# Questions on a minibinder for a thioredoxin-like protein

The target is thioredoxin-like isoform X1 from Narcine bancroftii, or possibly one domain of it: MAMQQQLDTTPVQCLSSKEEIEAKLVEAGDKLVLIDFYATWCKPCEALKPVFKRCAEEYSNVIFCKVDIDEAQDIDEFKIQKLPTIVFFKKGKEVKKLIGFDIDKLKHGIQSFM

The starting binder, 71 residues long: DELIKEIIEVIIKFFEENGGDKEELKKYLEEQNPEVLFEALDFMLDFYEKNDPAYKKVKELKRRFIALNSQ

Structure prediction before any mutation:
């Protein structure tokens, strides 16, 4: 039975460079893409993880990604000054930047742009 | 804040090649909000190779800024 596997494998896709981000945006076509910029030392980022994962399960037509700002290459252009920051992309263009941890704004943003 | 002073010093060093008055530039930078100083560091990255010690210093300062700002 696959029920336990579903709990283990909600795809929030790890991206580690500008190149990977750009490739994902091309691959996404018209789908909304959310990228969670985080770091392992960031406590609000840890609090966001289960919420972001649940959103990925709920909004299956939206692509959810994460980027560790300490490990990723060439991401300075995204202008991340505070964590967590979730950047919303549609058709390869940034449409929203959500700074900080706010569940209601996250869900409203998803519904507005999906 | 000691991080902000360190950031300003690095920016001044970068622009020193253009012949400005260091004390005037320092006064100007001290009046800017920290987010503007962070943007200046971003601009400077385009002028260094990734293996340059200056590139690494700017990246370090940006990371420390993000950590402090995210507390």
């Amino acid at each position: 039975m696959a029920m336990q596997q579903q709990l283990d494998t909600t795809p929030v896709q790890c991206l580690s460079s500008k190149e990977e981000i750009e490739a994902k945006l091309v691959e996404a076509g018209d789908k909304l893409v959310l990228i969670d910029f985080y770091a392992t030392w960031c406590k609000p980022c840890e609090a966001l993880k289960p919420v972001f994962k649940r959103c990925a399960e709920e909004y299956s037509n939206v692509i959810f990604c994460k980027v560790d700002i300490d490990e990723a290459q060439d991401i300075d252009e995204f202008k991340i000054q505070k964590l967590p920051t979730i950047v919303f992309f549609k058709k390869g263009k940034e449409v929203k930047k959500l700074i900080g941890f706010d569940i209601d704004k996250l869900k409203h943003g998803i519904q507005s742009f999906m | 804040d000691e991080l902000i002073k360190e950031i300003i010093e690095v920016i001044i060093k970068f622009f020193e090649e253009n012949g400005g008055d260091k004390e005037e530039l320092k006064k100007y930078l001290e009046e800017q909000n920290p987010e503007v100083l962070f943007e200046a560091l971003d601009f400077m990255l385009d002028f260094y190779e990734k293996n340059d010690p200056a590139y690494k210093k700017v990246k370090e300062l940006k990371r420390r800024f993000i950590a402090l700002n995210s507390q």

The target site is mostly loops, combining hydrophobic W41, I69, I80 and L83 with polar Q81 and acidic D70 and D74. A target helix adds another acid, D76. The binder approaches mainly through helices 3 and 4, and all mutations are in the binder. Every structure and every shift in binding here comes from computation, not experiment.

## Helices 3 and 4 against the target

Q: What happens with A67->K, late in helix 4?

A: Predicted affinity increases, and this design becomes the running best. Both alanine and lysine rest against target W41, but lysine's longer chain may cover the ring better or bring a favorable positive charge near it.

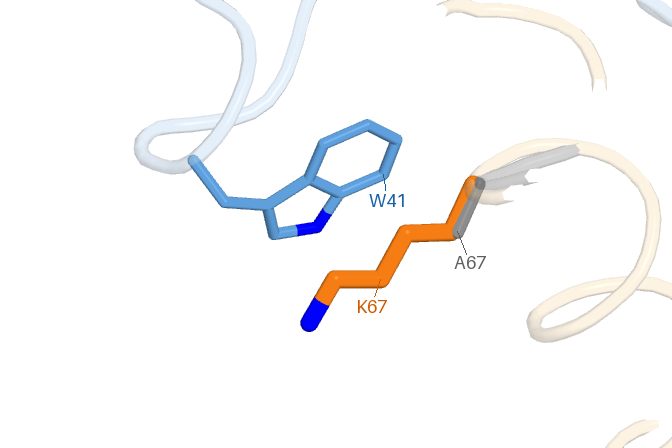
A67->K beside target W41, with the old side chain gray, the new one orange and the target blue. In every panel, a dashed line is a polar contact in that particular model; the text goes by what most predictions agree on, which may be fewer bonds.

Q: How do R63->K and S70->D, both in helix 4, fare?

A: Computed binding goes down sharply, and the binder cannot be placed reliably. R63 in the running best hydrogen-bonds to the backbone of target I69, while S70 nestles against target W41 and L83, bonding to the latter's backbone. Aspartate probably suits that hydrophobic spot poorly, though either mutation could be responsible.

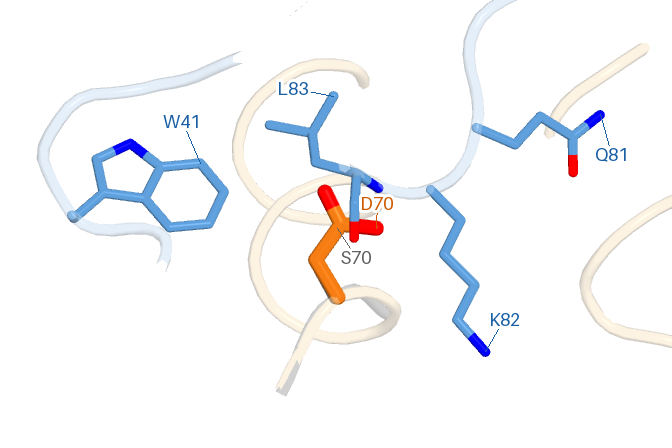
S70->D laid onto the earlier pose, with target W41, Q81, K82 and L83.

Q: What about F38->L and D46->E in helix 3?

A: The modelled interface deteriorates. Leucine keeps phenylalanine's contact with target Q81, and neither acid at 46 steadily engages the target. Binder N69 gains target K82 while binder I66 loses target I80, suggesting a less favorable fit.

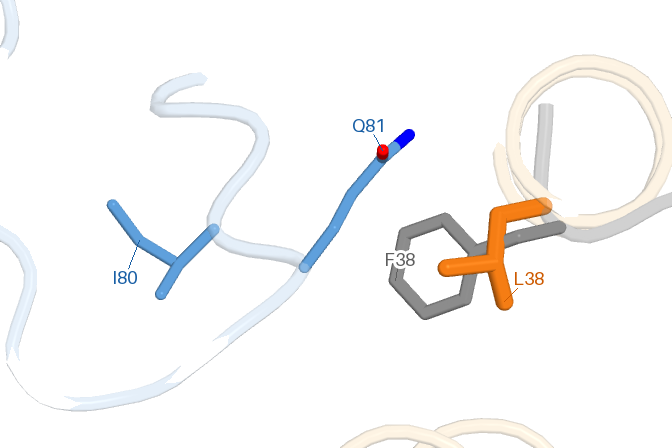
F38->L with target I80 and Q81.

Q: Suppose helix 4 takes K62->A and I66->E?

A: The pair is predicted to destabilize the complex greatly, leaving no dependable pose. Alanine cannot keep K62's salt bridge to target D76. Glutamate puts a charge where I66 sits among target I69, I80, Q81 and L83, and burying it there is probably costly.

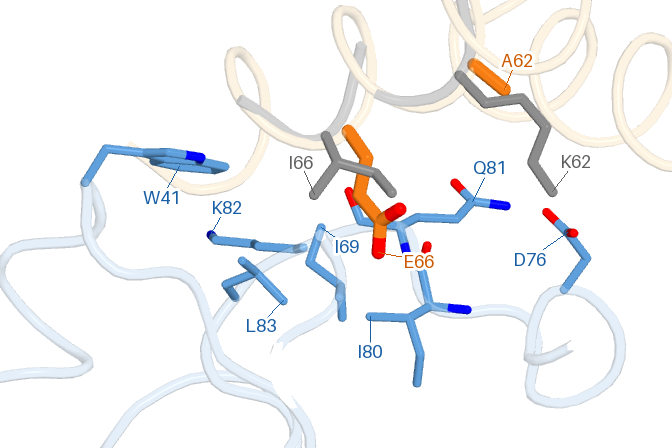
I66->E and K62->A on the earlier pose, with target W41, I69, D76, I80, Q81, K82 and L83.

Q: What follows from F38->Y in helix 3 with R63->K in helix 4?

A: Predicted affinity decreases. Tyrosine stays against target Q81 and adds a hydrogen bond to the backbone of target I80. Lysine, however, gives up arginine's hold on target I69 and only grazes target D70, a loss that may outweigh the new bond.

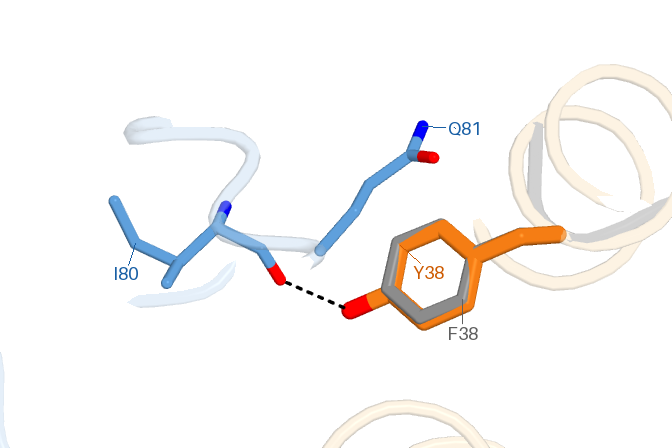
F38->Y with target I80 and Q81.

Q: And L45->H in helix 3 with K67->F in helix 4?

A: The modelled interface deteriorates badly. Histidine replaces leucine's packing against target D76 with a hydrogen bond, and phenylalanine, like lysine, lies against target W41. These contacts do not explain so large a drop, though losing lysine's charge may contribute.

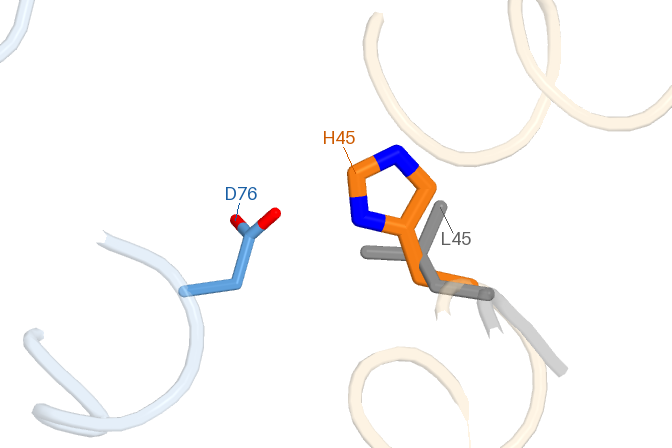
L45->H beside target D76.

## Helix 4 and its surroundings

Q: Where do K59->H and R63->V, a turn apart in helix 4, lead?

A: Predicted affinity decreases steeply, and no convincing arrangement emerges. K59 had formed a salt bridge with target D76, and R63 had bonded to the backbone of target I69. Mostly neutral histidine and short, nonpolar valine seem unable to supply the same attraction.

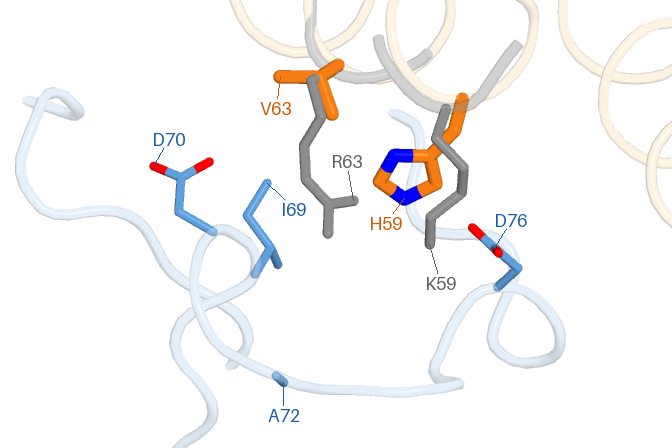
R63->V and K59->H with target I69, D70, A72 and D76.

Q: What do F65->L and L68->K do, further along that helix?

A: Computed binding goes up, and both join the running best. F65 only brushed target Q81, and neither L68 nor the new residues have a steady partner. Binder E35, L45 and I66 even lose their packing against target Q81, D76 and I80, respectively, so the contacts leave the gain unexplained.

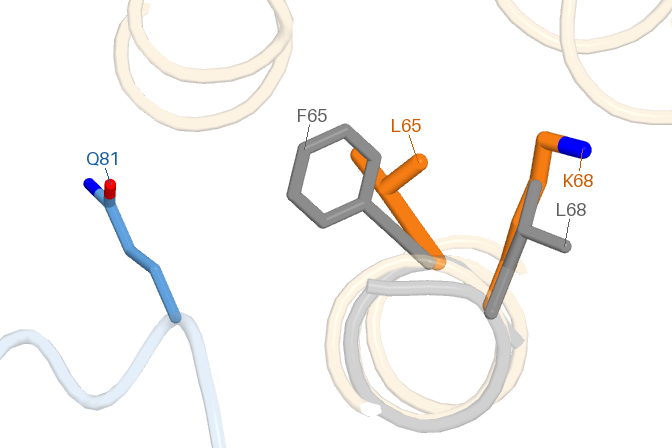
F65->L and L68->K with target Q81.

Q: How does helix 4 respond to K59->V and R63->E?

A: Computed binding goes far down, with the binder's placement uncertain. The running best has salt bridges from K59 to target D76 and from R63 to target D70. Neither replacement can make these, and glutamate probably repels the acidic patch.

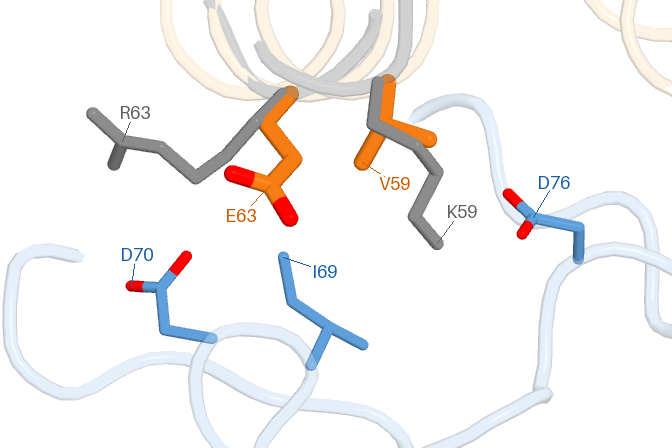
K59->V and R63->E on the earlier pose, with target I69, D70 and D76.

Q: What comes of E24->L in helix 2 and P34->A in helix 3?

A: They are predicted to stabilize the complex, and both are kept. Neither position steadily touches the target, before or after. The benefit may lie within the binder's fold, since alanine generally favors a helix more than proline does.

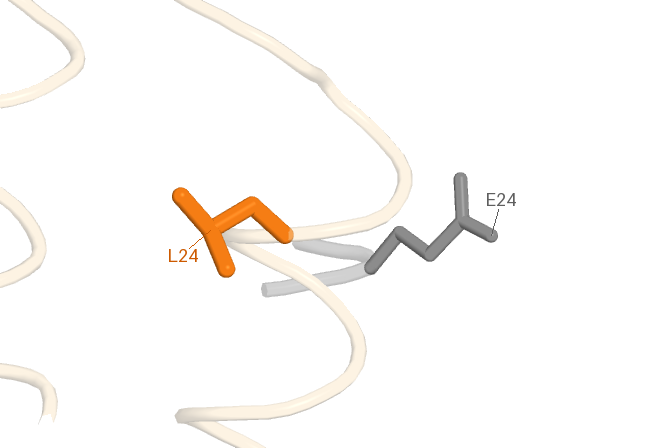
E24->L, with the old binder laid onto the new pose and no target residue near enough to draw.

Q: Back in helix 4, what of I66->K and S70->N?

A: Predicted affinity decreases drastically, and the complex has no trustworthy pose. Lysine brings charge to I66's place among target I69, Q81 and L83. Asparagine may be too large for serine's niche by target W41, where it bonds to the backbone of target L83.

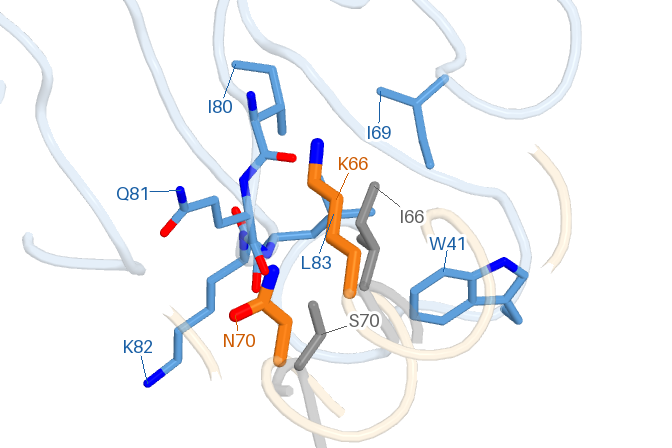
I66->K and S70->N on the earlier pose, with target W41, I69, I80, Q81, K82 and L83.

Q: What results from F43->L in helix 3 and K59->Q in helix 4?

A: The modelled interface improves, giving a new running best. Position 43 has no steady target contact either way, while glutamine trades lysine's salt bridge with target D76 for a hydrogen bond. Around that acid, binder L45 packs again, K62 adds a bond to its backbone, and D42 no longer holds a like charge close by. Binder I66 also regains target I80. This rearrangement may explain the gain, but neither mutation can be credited alone.

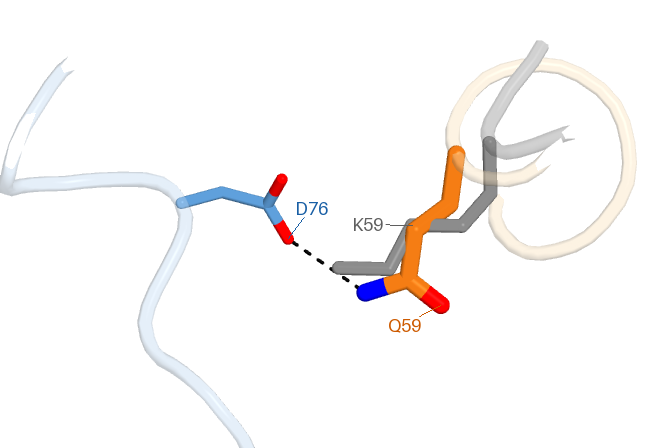
K59->Q beside target D76.

## The rim, the scaffold and the central contacts

Q: What happens with E35->L in helix 3 and Q71->R at the binder's end?

A: Computed binding goes down a long way. Both residues at 35 merely skim target Q81, and neither at 71 finds a lasting partner. The contacts offer no explanation.

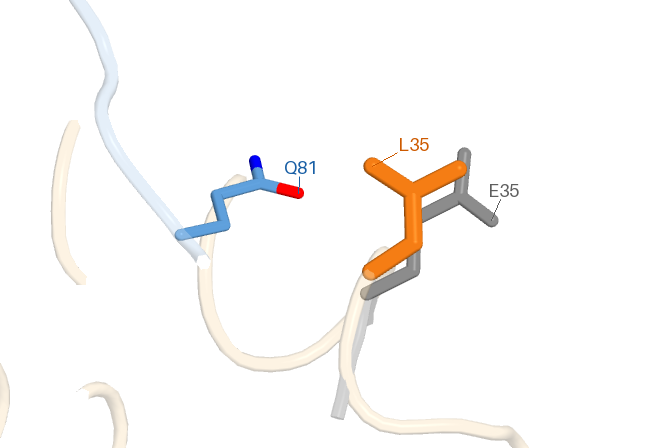
E35->L near target Q81.

Q: Suppose F47->K in helix 3 accompanies the reversal Q59->K?

A: This is predicted to destabilize the complex. Lysine 59 restores its salt bridge to target D76, but binder L45's packing and K62's backbone bond there disappear. Binder D42 loses a salt bridge with target K79 and again lies near target D76. Position 47 makes no steady target contact, though a charge there might disturb the fold.

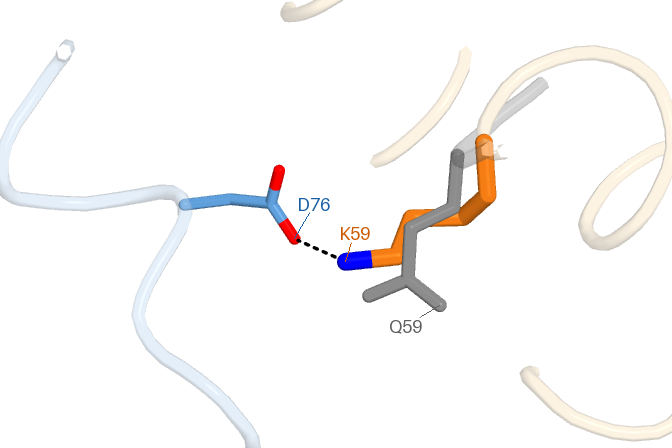
Q59->K beside target D76.

Q: What does Y48->A do alone, in the loop after helix 3?

A: Predicted affinity decreases. Neither side chain steadily contacts the target, yet binder D42 loses its bridge to target K79. The tyrosine ring may help support the binder's shape.

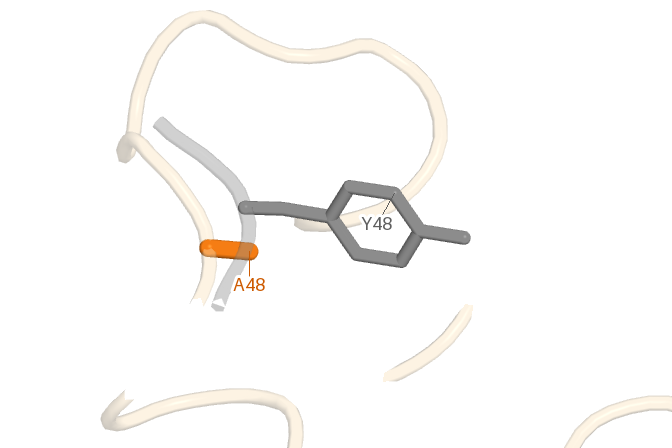
Y48->A, with no target residue near enough to draw.

Q: And if Y48->A comes with L37->F in helix 3?

A: The modelled interface again deteriorates relative to the running best. Neither position engages the target consistently, before or after. Since Y48->A is unfavorable alone, it may account for this result too.

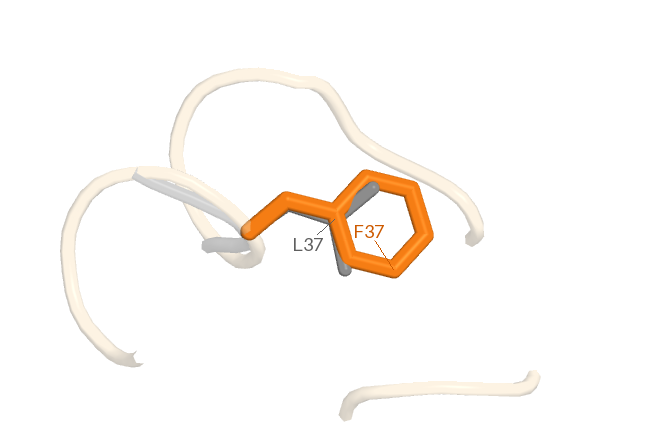
L37->F, with no target residue close enough to show.

Q: How does L29->I in helix 2 fare?

A: Computed binding stays about level, and the running best is retained. Neither residue has a steady target contact, and the fold presumably accepts both similarly sized hydrophobic side chains.

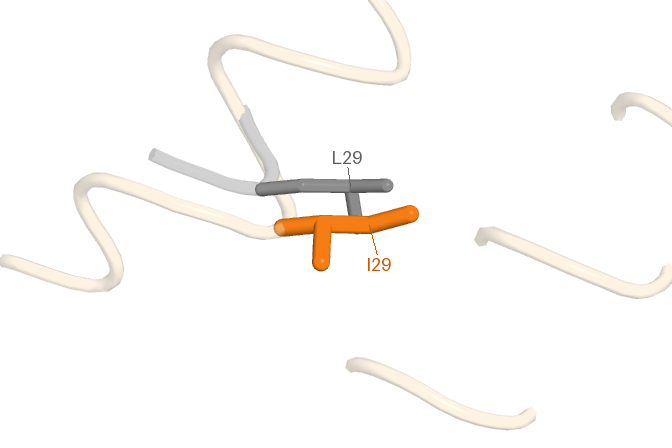
L29->I, with no target residue within drawing range.

Q: What about R63->W and I66->W in helix 4?

A: They are predicted to destabilize the complex severely, and the binding pose becomes unclear. R63 had reached both the backbone of target I69 and the charge of target D76, while I66 fitted among target I69, I80, Q81 and L83. The tryptophans remove a positive charge and probably crowd the site.

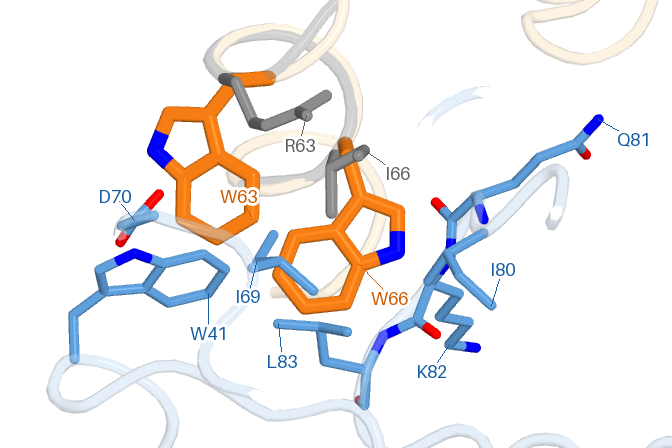
I66->W and R63->W on the earlier pose, with target W41, I69, D70, I80, Q81, K82 and L83.

## The whole interface

The best design carries E24->L, P34->A, F43->L, K59->Q, F65->L, A67->K and L68->K, and its predicted affinity is far above that of the start.

Its sequence: DELIKEIIEVIIKFFEENGGDKELLKKYLEEQNAEVLFEALDLMLDFYEKNDPAYKKVQELKRRLIKKNSQ

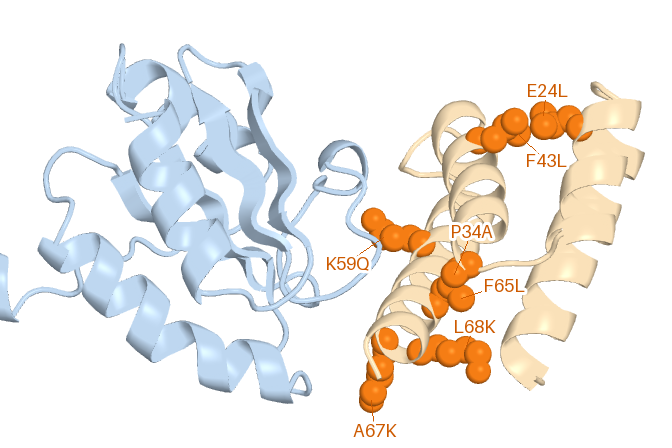
The final complex, with the target pale blue, the binder pale orange and side chains that differ from the start as orange spheres.

At the target's hydrophobic loops, the predictions favor a medium-sized nonpolar residue, isoleucine, at binder position 66, a small hydrogen-bonding serine at 70, and lysine at 67 against target W41. Binder F38 packs against target Q81, and binder N69 bonds to its backbone.

At the acidic patch, they favor positive or hydrogen-bonding side chains: binder Q59, K62 and R63 around target D76, with binder L45 packed alongside. Salt bridges from binder K50 to target D74 and binder D42 to target K79 complete the interface.

They disfavor charge or great bulk at binder position 66, replacing R63 or S70, and losing K62, although all that evidence comes from paired mutations. They also favor keeping binder Y48 over trimming it to alanine, even though it has no steady contact with the target.